# Editing a minibinder against a Streptococcus polyprenyl synthetase family protein

Target sequence: SDEVINHLRQAGQLVGLAFQVRDDILDVTATFEEIGKTPQKDILAEKSTYPALMGLEASKVFLADSLNQAINELDQVAKQVPFSTEKIKEIIESLR

Starting binder: NEEEERERRIRYVEEIIELLREFARKQGLPEEEVEFLISLFDFGNGRSKLFIKFVIVAAQEILEYLRREFGDDEDFREFERKVERILFELEQ

Predicted starting complex, target first:
């Protein structure tokens, strides 16, 4: 039971992190469209964002991994309780 | 502004949790079961509109779960009506 609660807590933390990473990626992508090319490193480095800290492509991989981990945590919950996680997983998949 | 909306969302979640605790106390639900149900609200942190979707889904799943045993109980029906009103307000 504490294990199930911990899985839910971890899934929620991963989703919250994914929100932030996803917003950062979208912001960088919008800037690219305005300039017509990938923003220079020094412009990105003045923003304390995930692409500025780890790079854009790495941020995309990190986002996908975070979402996959959240789904895995929810699958662990579904194994132990009679609770459907399908609607929650659909919301998580919409972040991709 | 977005900070005010985030605080509003969090306050509504807290209200749903308090309603759940009150219902659970009246029915004598095991504390472990109550803590599990409350944990369903741990998705997101109020930072985006998708938090609302998680809250609505969590609340709906809790209502469906409890309805299997308490569907004809008047305390449950009152709890359900109050939660559904909060969900309606969240969607505004």
């Amino acid at each position: 039971s504490d294990e199930v609660i911990n899985h839910l807590r971890q899934a929620g933390q991963l989703v919250g992190l994914a929100f932030q990473v996803r917003d950062d990626i979208l912001d960088v992508t919008a800037t690219f469209e305005e300039i017509g090319k990938t923003p220079q490193k020094d412009i990105l480095a003045e923003k304390s964002t995930y692409p500025a800290l780890m790079g854009l492509e790495a941020s995309k991989v990190f986002l996908a991994d975070s979402l996959n981990q959240a789904i895995n945590e929810l699958d662990q919950v579904a194994k132990q309780v009679p609770f459907s996680t399908e609607k929650i997983k659909e919301i998580i998949e919409s972040l991709r | 502004n977005e900070e005010e909306e985030r605080e509003r969302r969090i306050r509504y979640v807290e209200e749903i949790i308090e309603l759940l605790r009150e219902f659970a106390r009246k029915q004598g639900l095991p504390e472990e079961e109550v803590e599990f149900l409350i944990s369903l609200f741990d998705f997101g942190n109020g930072r985006s509109k998708l938090f609302i979707k998680f809250v609505i889904v969590a609340a709906q799943e809790i209502l469906e779960y409890l309805r299997r045993e308490f569907g004809d109980d008047e305390d449950f029906r009152e709890f359900e009506r109050k939660v559904e009103r909060i969900l309606f307000e969240l969607e505004q």

Every structure and outcome here reflects a computational prediction of the interface, not an experiment.

## L40A, R47M, Y65H, R68G

These edits were expected to reduce affinity, so the starting binder remained the current lead. Its Leu40 had rested against target Leu8 and Phe83, Arg47 had hydrogen-bonded to target Gln20, and Tyr65 and Arg68 had grazed target Pro82. The variant could not be placed reliably, leaving the cause unresolved.

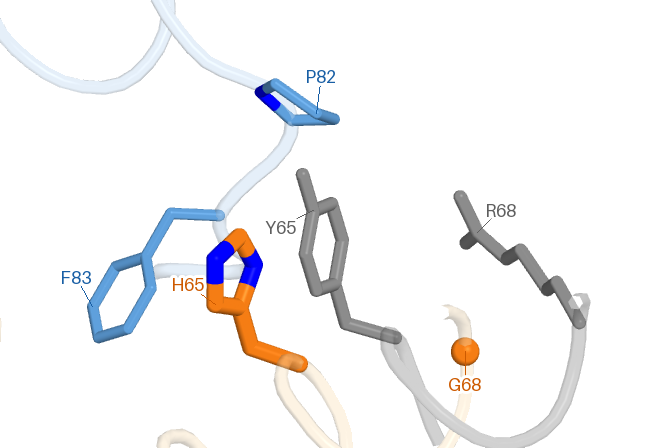
Y65H and R68G near target Pro82 and Phe83, with old side chains gray, new ones orange and target residues blue. Throughout, dashed lines are the polar contacts of just the one model drawn; the description keeps to bonds found in a majority of the models.

## S39A, F41L, F54L, V57T

This combination was expected to enhance affinity and became the current lead. Binder Ala39 kept serine's contact with target Leu8, a greasy neighbor that may suit a methyl better than a hydroxyl. Position 41 stayed off the interface.

In helix 3, Phe54 had reached target Val15, Phe19, Ile88, Ile91 and Ile92, whereas Leu54 held only Ile91. Thr57 kept target Lys87 and Ile91 but lost Ile88. Binder Phe43 gained target Ile92 and binder Ile62 gained target Phe83, while the hydrogen bond to target Gln20 disappeared. These mixed changes did not clearly explain the gain.

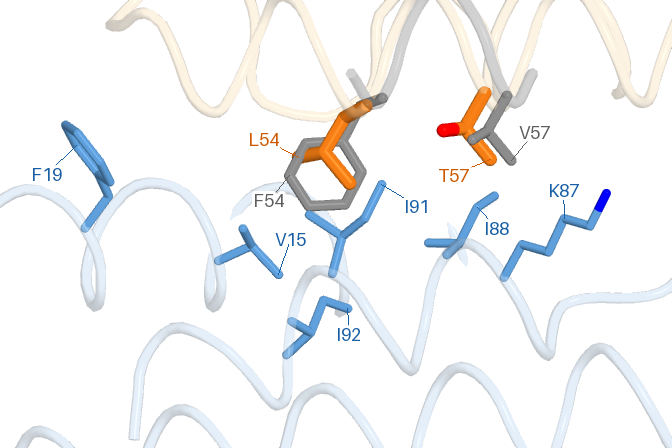
F54L and V57T with target Val15, Phe19, Lys87, Ile88, Ile91 and Ile92.

## R47S, S48L, E61V, I62F

A large drop in affinity was expected from this design, which had no dependable binding mode. In the current lead, loop residues Arg47 and Ser48 lay by target Gly16 and Phe19, respectively. Binder Glu61 and Ile62 both met target Phe83, and Glu61 formed a salt bridge with target Lys87 that valine could not make.

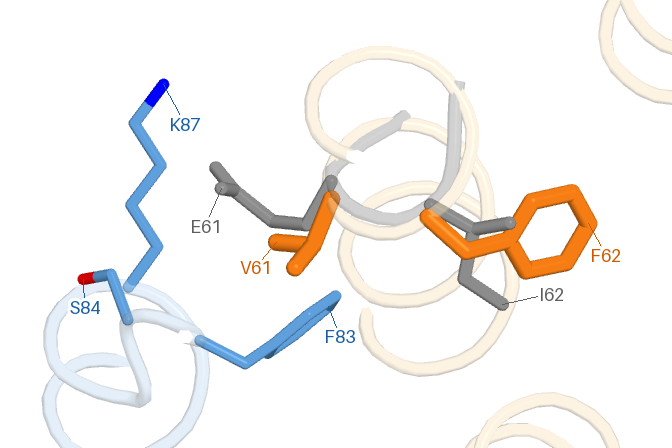
E61V and I62F laid onto the earlier pose, with target Phe83, Ser84 and Lys87.

## F43M, E61D

The pair was expected to reduce affinity sharply, and its placement was uncertain. Binder Phe43 had filled a hydrophobic pocket lined by target Leu8, Ala11, Gly12, Val15, Leu74, Ile88 and Ile92. Flexible methionine may have fitted it less well, or the shorter Asp61 may have fallen short of target Phe83 and Lys87.

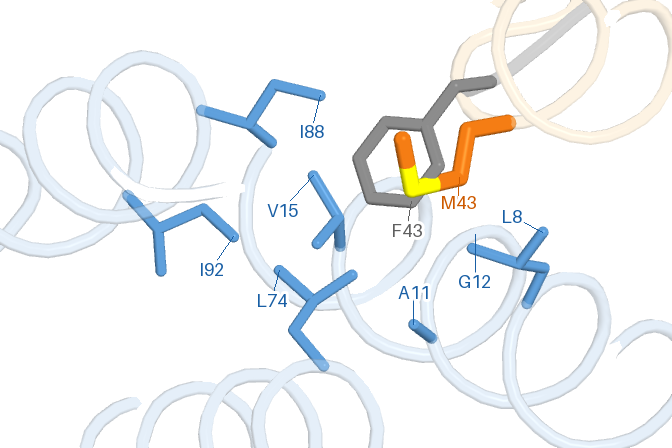
F43M with target Leu8, Ala11, Gly12, Val15, Leu74, Ile88 and Ile92.

## E35L, A39M, L50E, E61Y

Expected affinity fell steeply with these edits, and no trustworthy complex emerged. Binder Leu50 had lain against target Phe19, Ile91 and Leu95, an oily surface probably unsuited to glutamate. The design also enlarged Ala39 beside target Leu8, removed Glu61's charge and replaced Glu35, which had only brushed target Ile5.

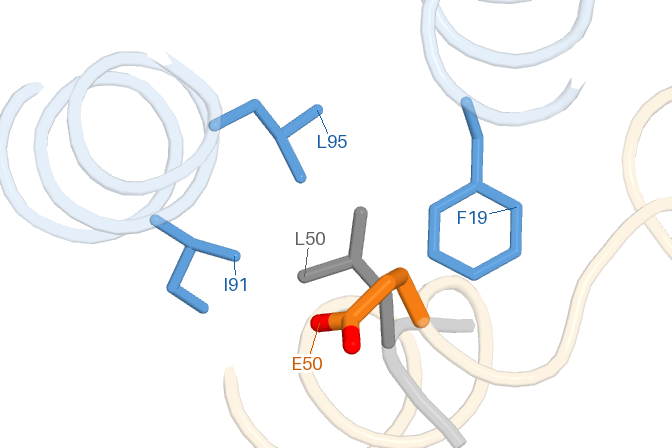
L50E laid onto the earlier pose, with target Phe19, Ile91 and Leu95.

## R47V, L50V

These loop edits were expected to leave affinity about the same and were not kept. Binder Val47, like arginine, only skimmed the target near Gly16. Val50 retained target Phe19 but gave up Ile91 and Leu95, suggesting that leucine's extra reach was dispensable.

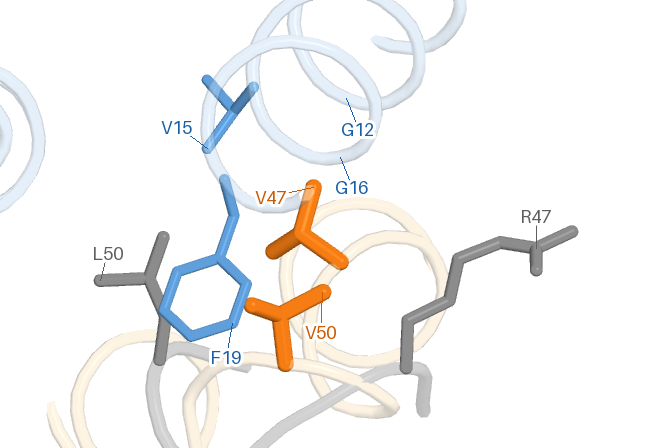
L50V and R47V, with the old binder laid onto the new pose, near target Gly12, Val15, Gly16 and Phe19.

## L37F, F43T, L54Y

Little change in affinity was expected, and the current lead stayed. Binder Thr43 abandoned the pocket except for target Gly12, and Phe37 met target Phe83 more loosely than leucine had. However, Tyr54 traded target Ile91 for Val15, Phe19 and Ile88. Binder Leu40 reached target Ile88, binder Phe51 found target Phe19, and binder Glu35 paired with target Arg9. These gains may have offset the emptier pocket.

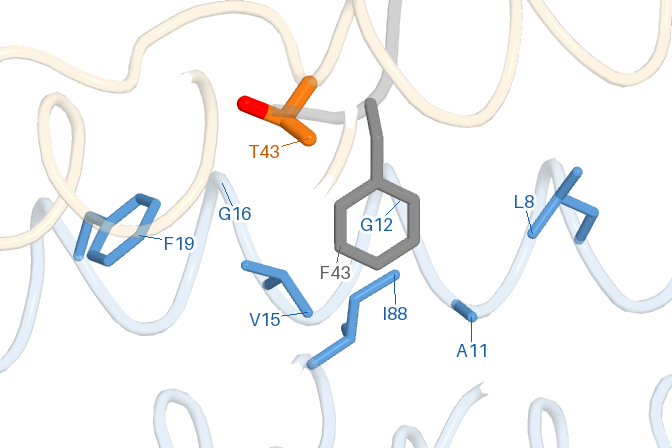
F43T with target Leu8, Ala11, Gly12, Val15, Gly16, Phe19 and Ile88.

## F43L, F51W

Together these edits were expected to enhance affinity greatly, and the design became the current lead. Binder Phe51 had made no lasting contact, but Trp51 spread across target Val15, Phe19, Ile91, Ile92 and Leu95. Leu43 occupied less of the pocket than phenylalanine, keeping target Leu8, Ala11 and Ile88.

Binder Lys49 now leaned on target Phe19 and formed a salt bridge with Asp23, while binder Leu50 released target Phe19 and Leu95. The broad indole plausibly covered this hydrophobic patch better, perhaps in room freed by the smaller Leu43, though neither edit was tested alone.

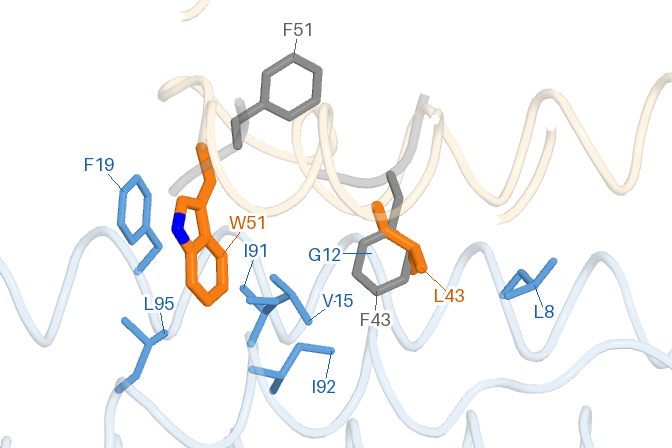
F43L and F51W with target Leu8, Gly12, Val15, Phe19, Ile91, Ile92 and Leu95.

## F36Y, L40M

These helix 2 edits were expected to reduce affinity substantially. Binder Phe36 had nestled among target Val4, Leu8, Val77, Val81 and Phe83. Tyr36 hydrogen-bonded to the backbone of target Ser1 and gained Ile5, but lost Leu8 and Val77. Met40 also lost target Leu8. The binder shifted, breaking its Lys49 salt bridge and separating Leu43 from target Ile88. The new hydrogen bond apparently did not repay the disturbed packing.

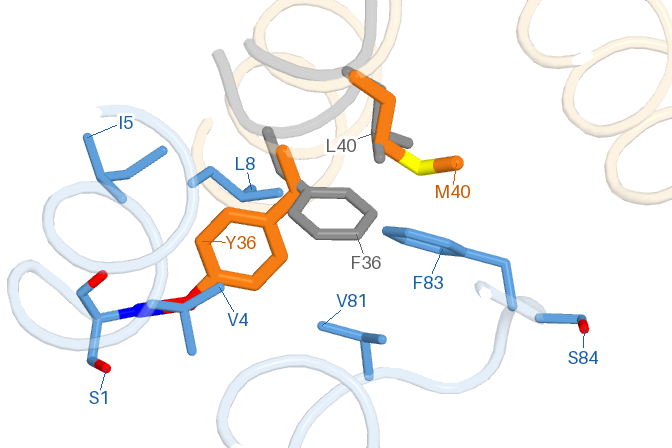
F36Y and L40M with target Ser1, Val4, Ile5, Leu8, Val81, Phe83 and Ser84.

## F36Y, L54Y, T57I

Here expected affinity dropped markedly. Binder Tyr36 again bonded to the backbone of target Ser1, and the binder again moved. Tyr54 exchanged target Ile91 and Ile92 for Val15, Phe19 and Ile88, while Ile57 lost Ile88. Binder Leu43 slipped off target Ala11 and Ile88. The recurring shift suggested that the hydroxyl at 36 pulled helix 2 out of position.

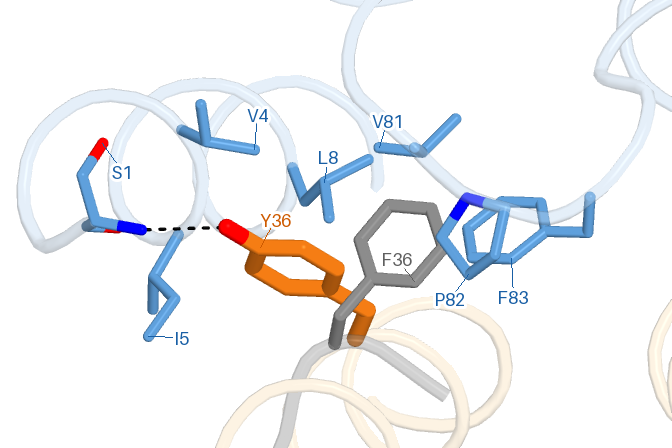
F36Y with target Ser1, Val4, Ile5, Leu8, Val81, Pro82 and Phe83.

## L40A, R68Q, F70Y

The design was expected to enhance affinity and became the current lead. Binder Ala40 still touched target Leu8 and Phe83, while positions 68 and 70 made no persistent contact. Binder Leu43 reached target Leu74 and binder Tyr65 met target Pro82, although contacts with target Val77 (from Phe36), Ile92 (from Leu54) and Lys87 (from Glu61) faded. Alanine may have let helix 2 settle closer, but L40A had also appeared in the unfavorable first design, so any benefit depended on context.

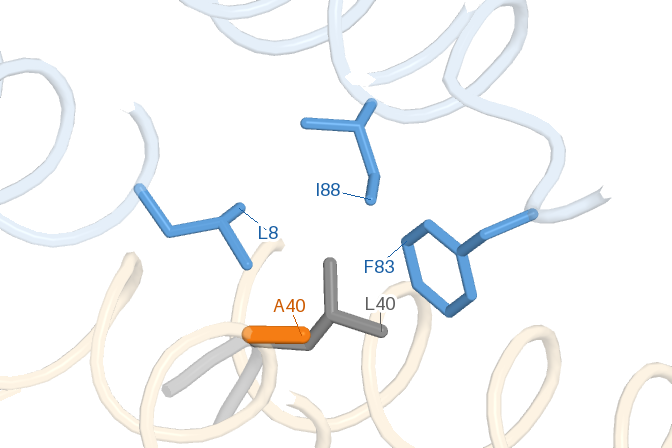
L40A with target Leu8, Phe83 and Ile88.

## E32H, E35V, K53M, E61N

Much weaker affinity was expected, with no reliable placement on the target. Removing binder Glu32's negative charge near target Asp2 was not enough to rescue the design. Binder Glu35 and Lys53 had been peripheral, whereas Glu61 had lain against target Phe83, which the shorter asparagine might not reach.

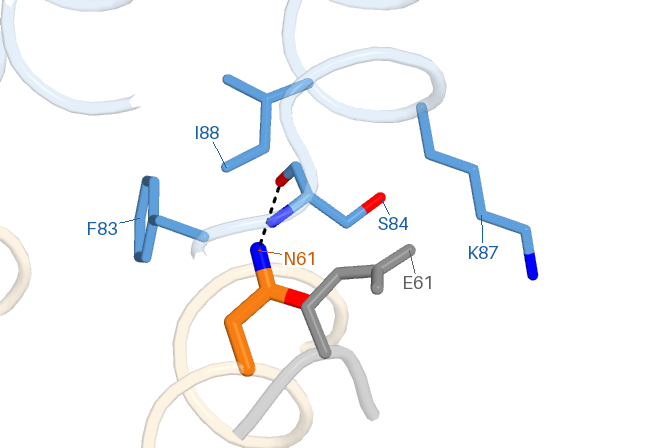
E61N with target Phe83, Ser84, Lys87 and Ile88.

## E35L, L54K, E61K, Y65Q

This set was expected to reduce affinity severely, and the binding mode was undetermined. Binder Lys54 put a charge where leucine had met target Ile88 and Ile91. Lys61 reversed a charge near target Lys87, and Gln65 removed the ring that had covered target Pro82 and Phe83. Any of these could have contributed.

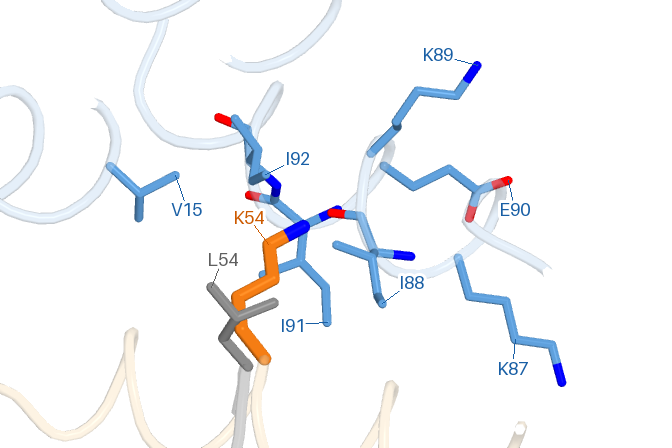
L54K laid onto the earlier pose, with target Val15 and Lys87 through Ile92.

## F36M, G46N

Expected affinity was essentially unchanged, so neither edit was retained. Binder Met36 kept target Val4 and Val81 but lost Leu8 and Phe83, while binder Leu37 picked up target Phe83. Asn46 gave up glycine's faint contact with target Gly16. A pliable, nonpolar side chain therefore seemed tolerable at 36.

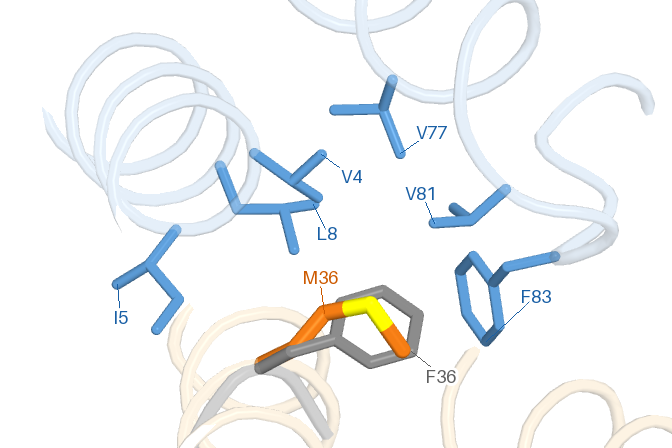
F36M with target Val4, Ile5, Leu8, Val77, Val81 and Phe83.

## F36I, T57R, E61Y

These edits were expected to reduce affinity considerably, and the complex was poorly defined. Branched Ile36 may have lacked the reach of phenylalanine or methionine toward target Val4 and Val81. Binder Arg57 brought bulk and positive charge to a site beside target Lys87, Ile88 and Ile91, and Glu61 was again replaced.

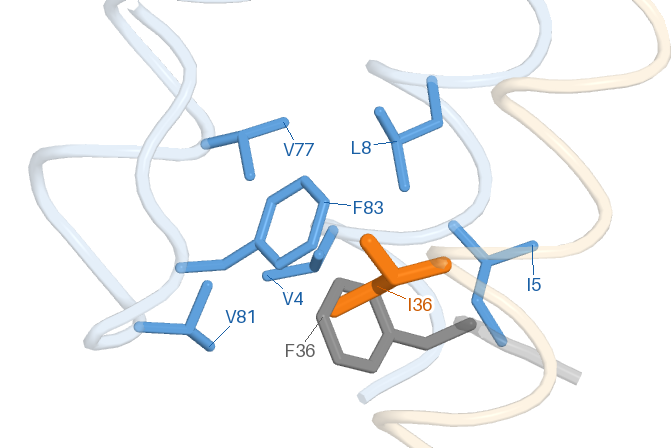
F36I with target Val4, Ile5, Leu8, Val77, Val81 and Phe83.

## E35Y, L43M, K49T, W51F

A large loss of affinity was expected for this design. Binder Phe51 retained only target Phe19 from tryptophan's patch, and Thr49 lost both Phe19 and the salt bridge to target Asp23. Met43 left the pocket for target Gln13, Gly16 and Leu17. As the binder shifted, Tyr35 met target Ile5, but Phe36 came away from target Val4, Val81 and Phe83. Several anchors had thus loosened together.

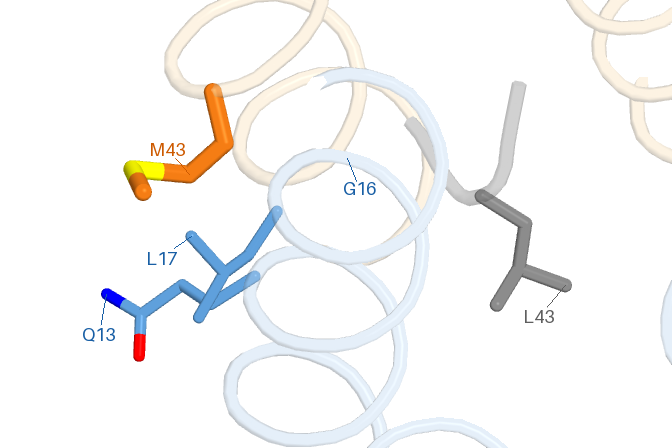
L43M with target Gln13, Gly16 and Leu17, the old binder laid onto the new pose.

## E7R, K53N, D72G

No appreciable change in affinity was expected, and the edits were not adopted. Binder positions 7 and 72 lay off the interface, and Asn53 merely grazed target Ile91, as lysine had.

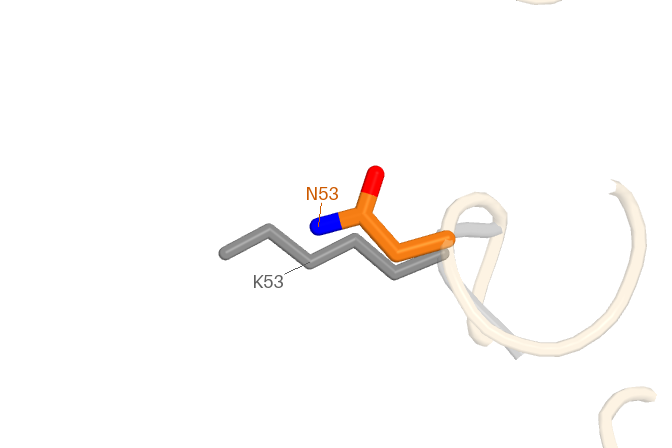
K53N, with no target residue close enough to be drawn.

## The resulting design

The best design carried S39A, L40A, F41L, F43L, F51W, F54L, V57T, R68Q and F70Y. It had a confidently modelled interface and was expected to enhance affinity greatly over the start.

Final binder: NEEEERERRIRYVEEIIELLREFARKQGLPEEEVEFLIAALDLGNGRSKLWIKLVITAAQEILEYLRQEYGDDEDFREFERKVERILFELEQ

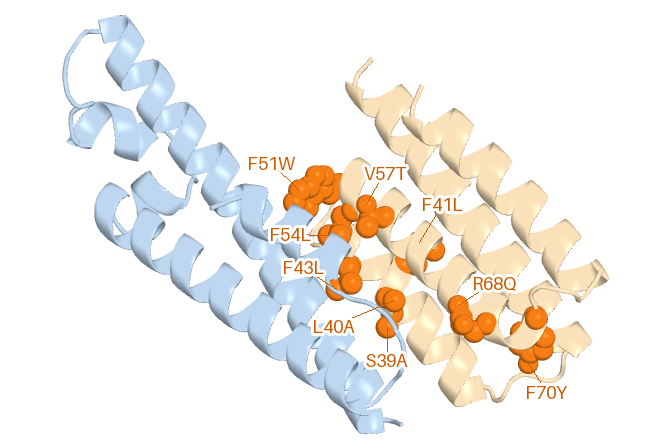
The whole final complex, target pale blue and binder pale orange, with side chains that differ from the start as orange spheres.

## What the predictions favored

The predictions favored a largely hydrophobic interface. In binder helix 2, this meant Phe36 (or methionine) against target Val4 and Val81, small alanines at 39 and 40 beside target Leu8, and Leu43 in the pocket formed by target Leu8, Ala11, Leu74 and Ile88. In the loop, they favored a broad Trp51 over target Val15, Phe19, Ile91, Ile92 and Leu95, with Lys49 paired to target Asp23. In helix 3, moderately sized Leu54 and Thr57 met target Ile88 and Ile91, while Glu61, Ile62 and Tyr65 gathered around target Phe83.

They disfavored designs with tyrosine or isoleucine at binder position 36, methionine at 43, or charges at 50, 54 or 57. Every design replacing Glu61 also lost a dependable binding mode. Because edits always came in groups, these preferences remained inferences about individual positions.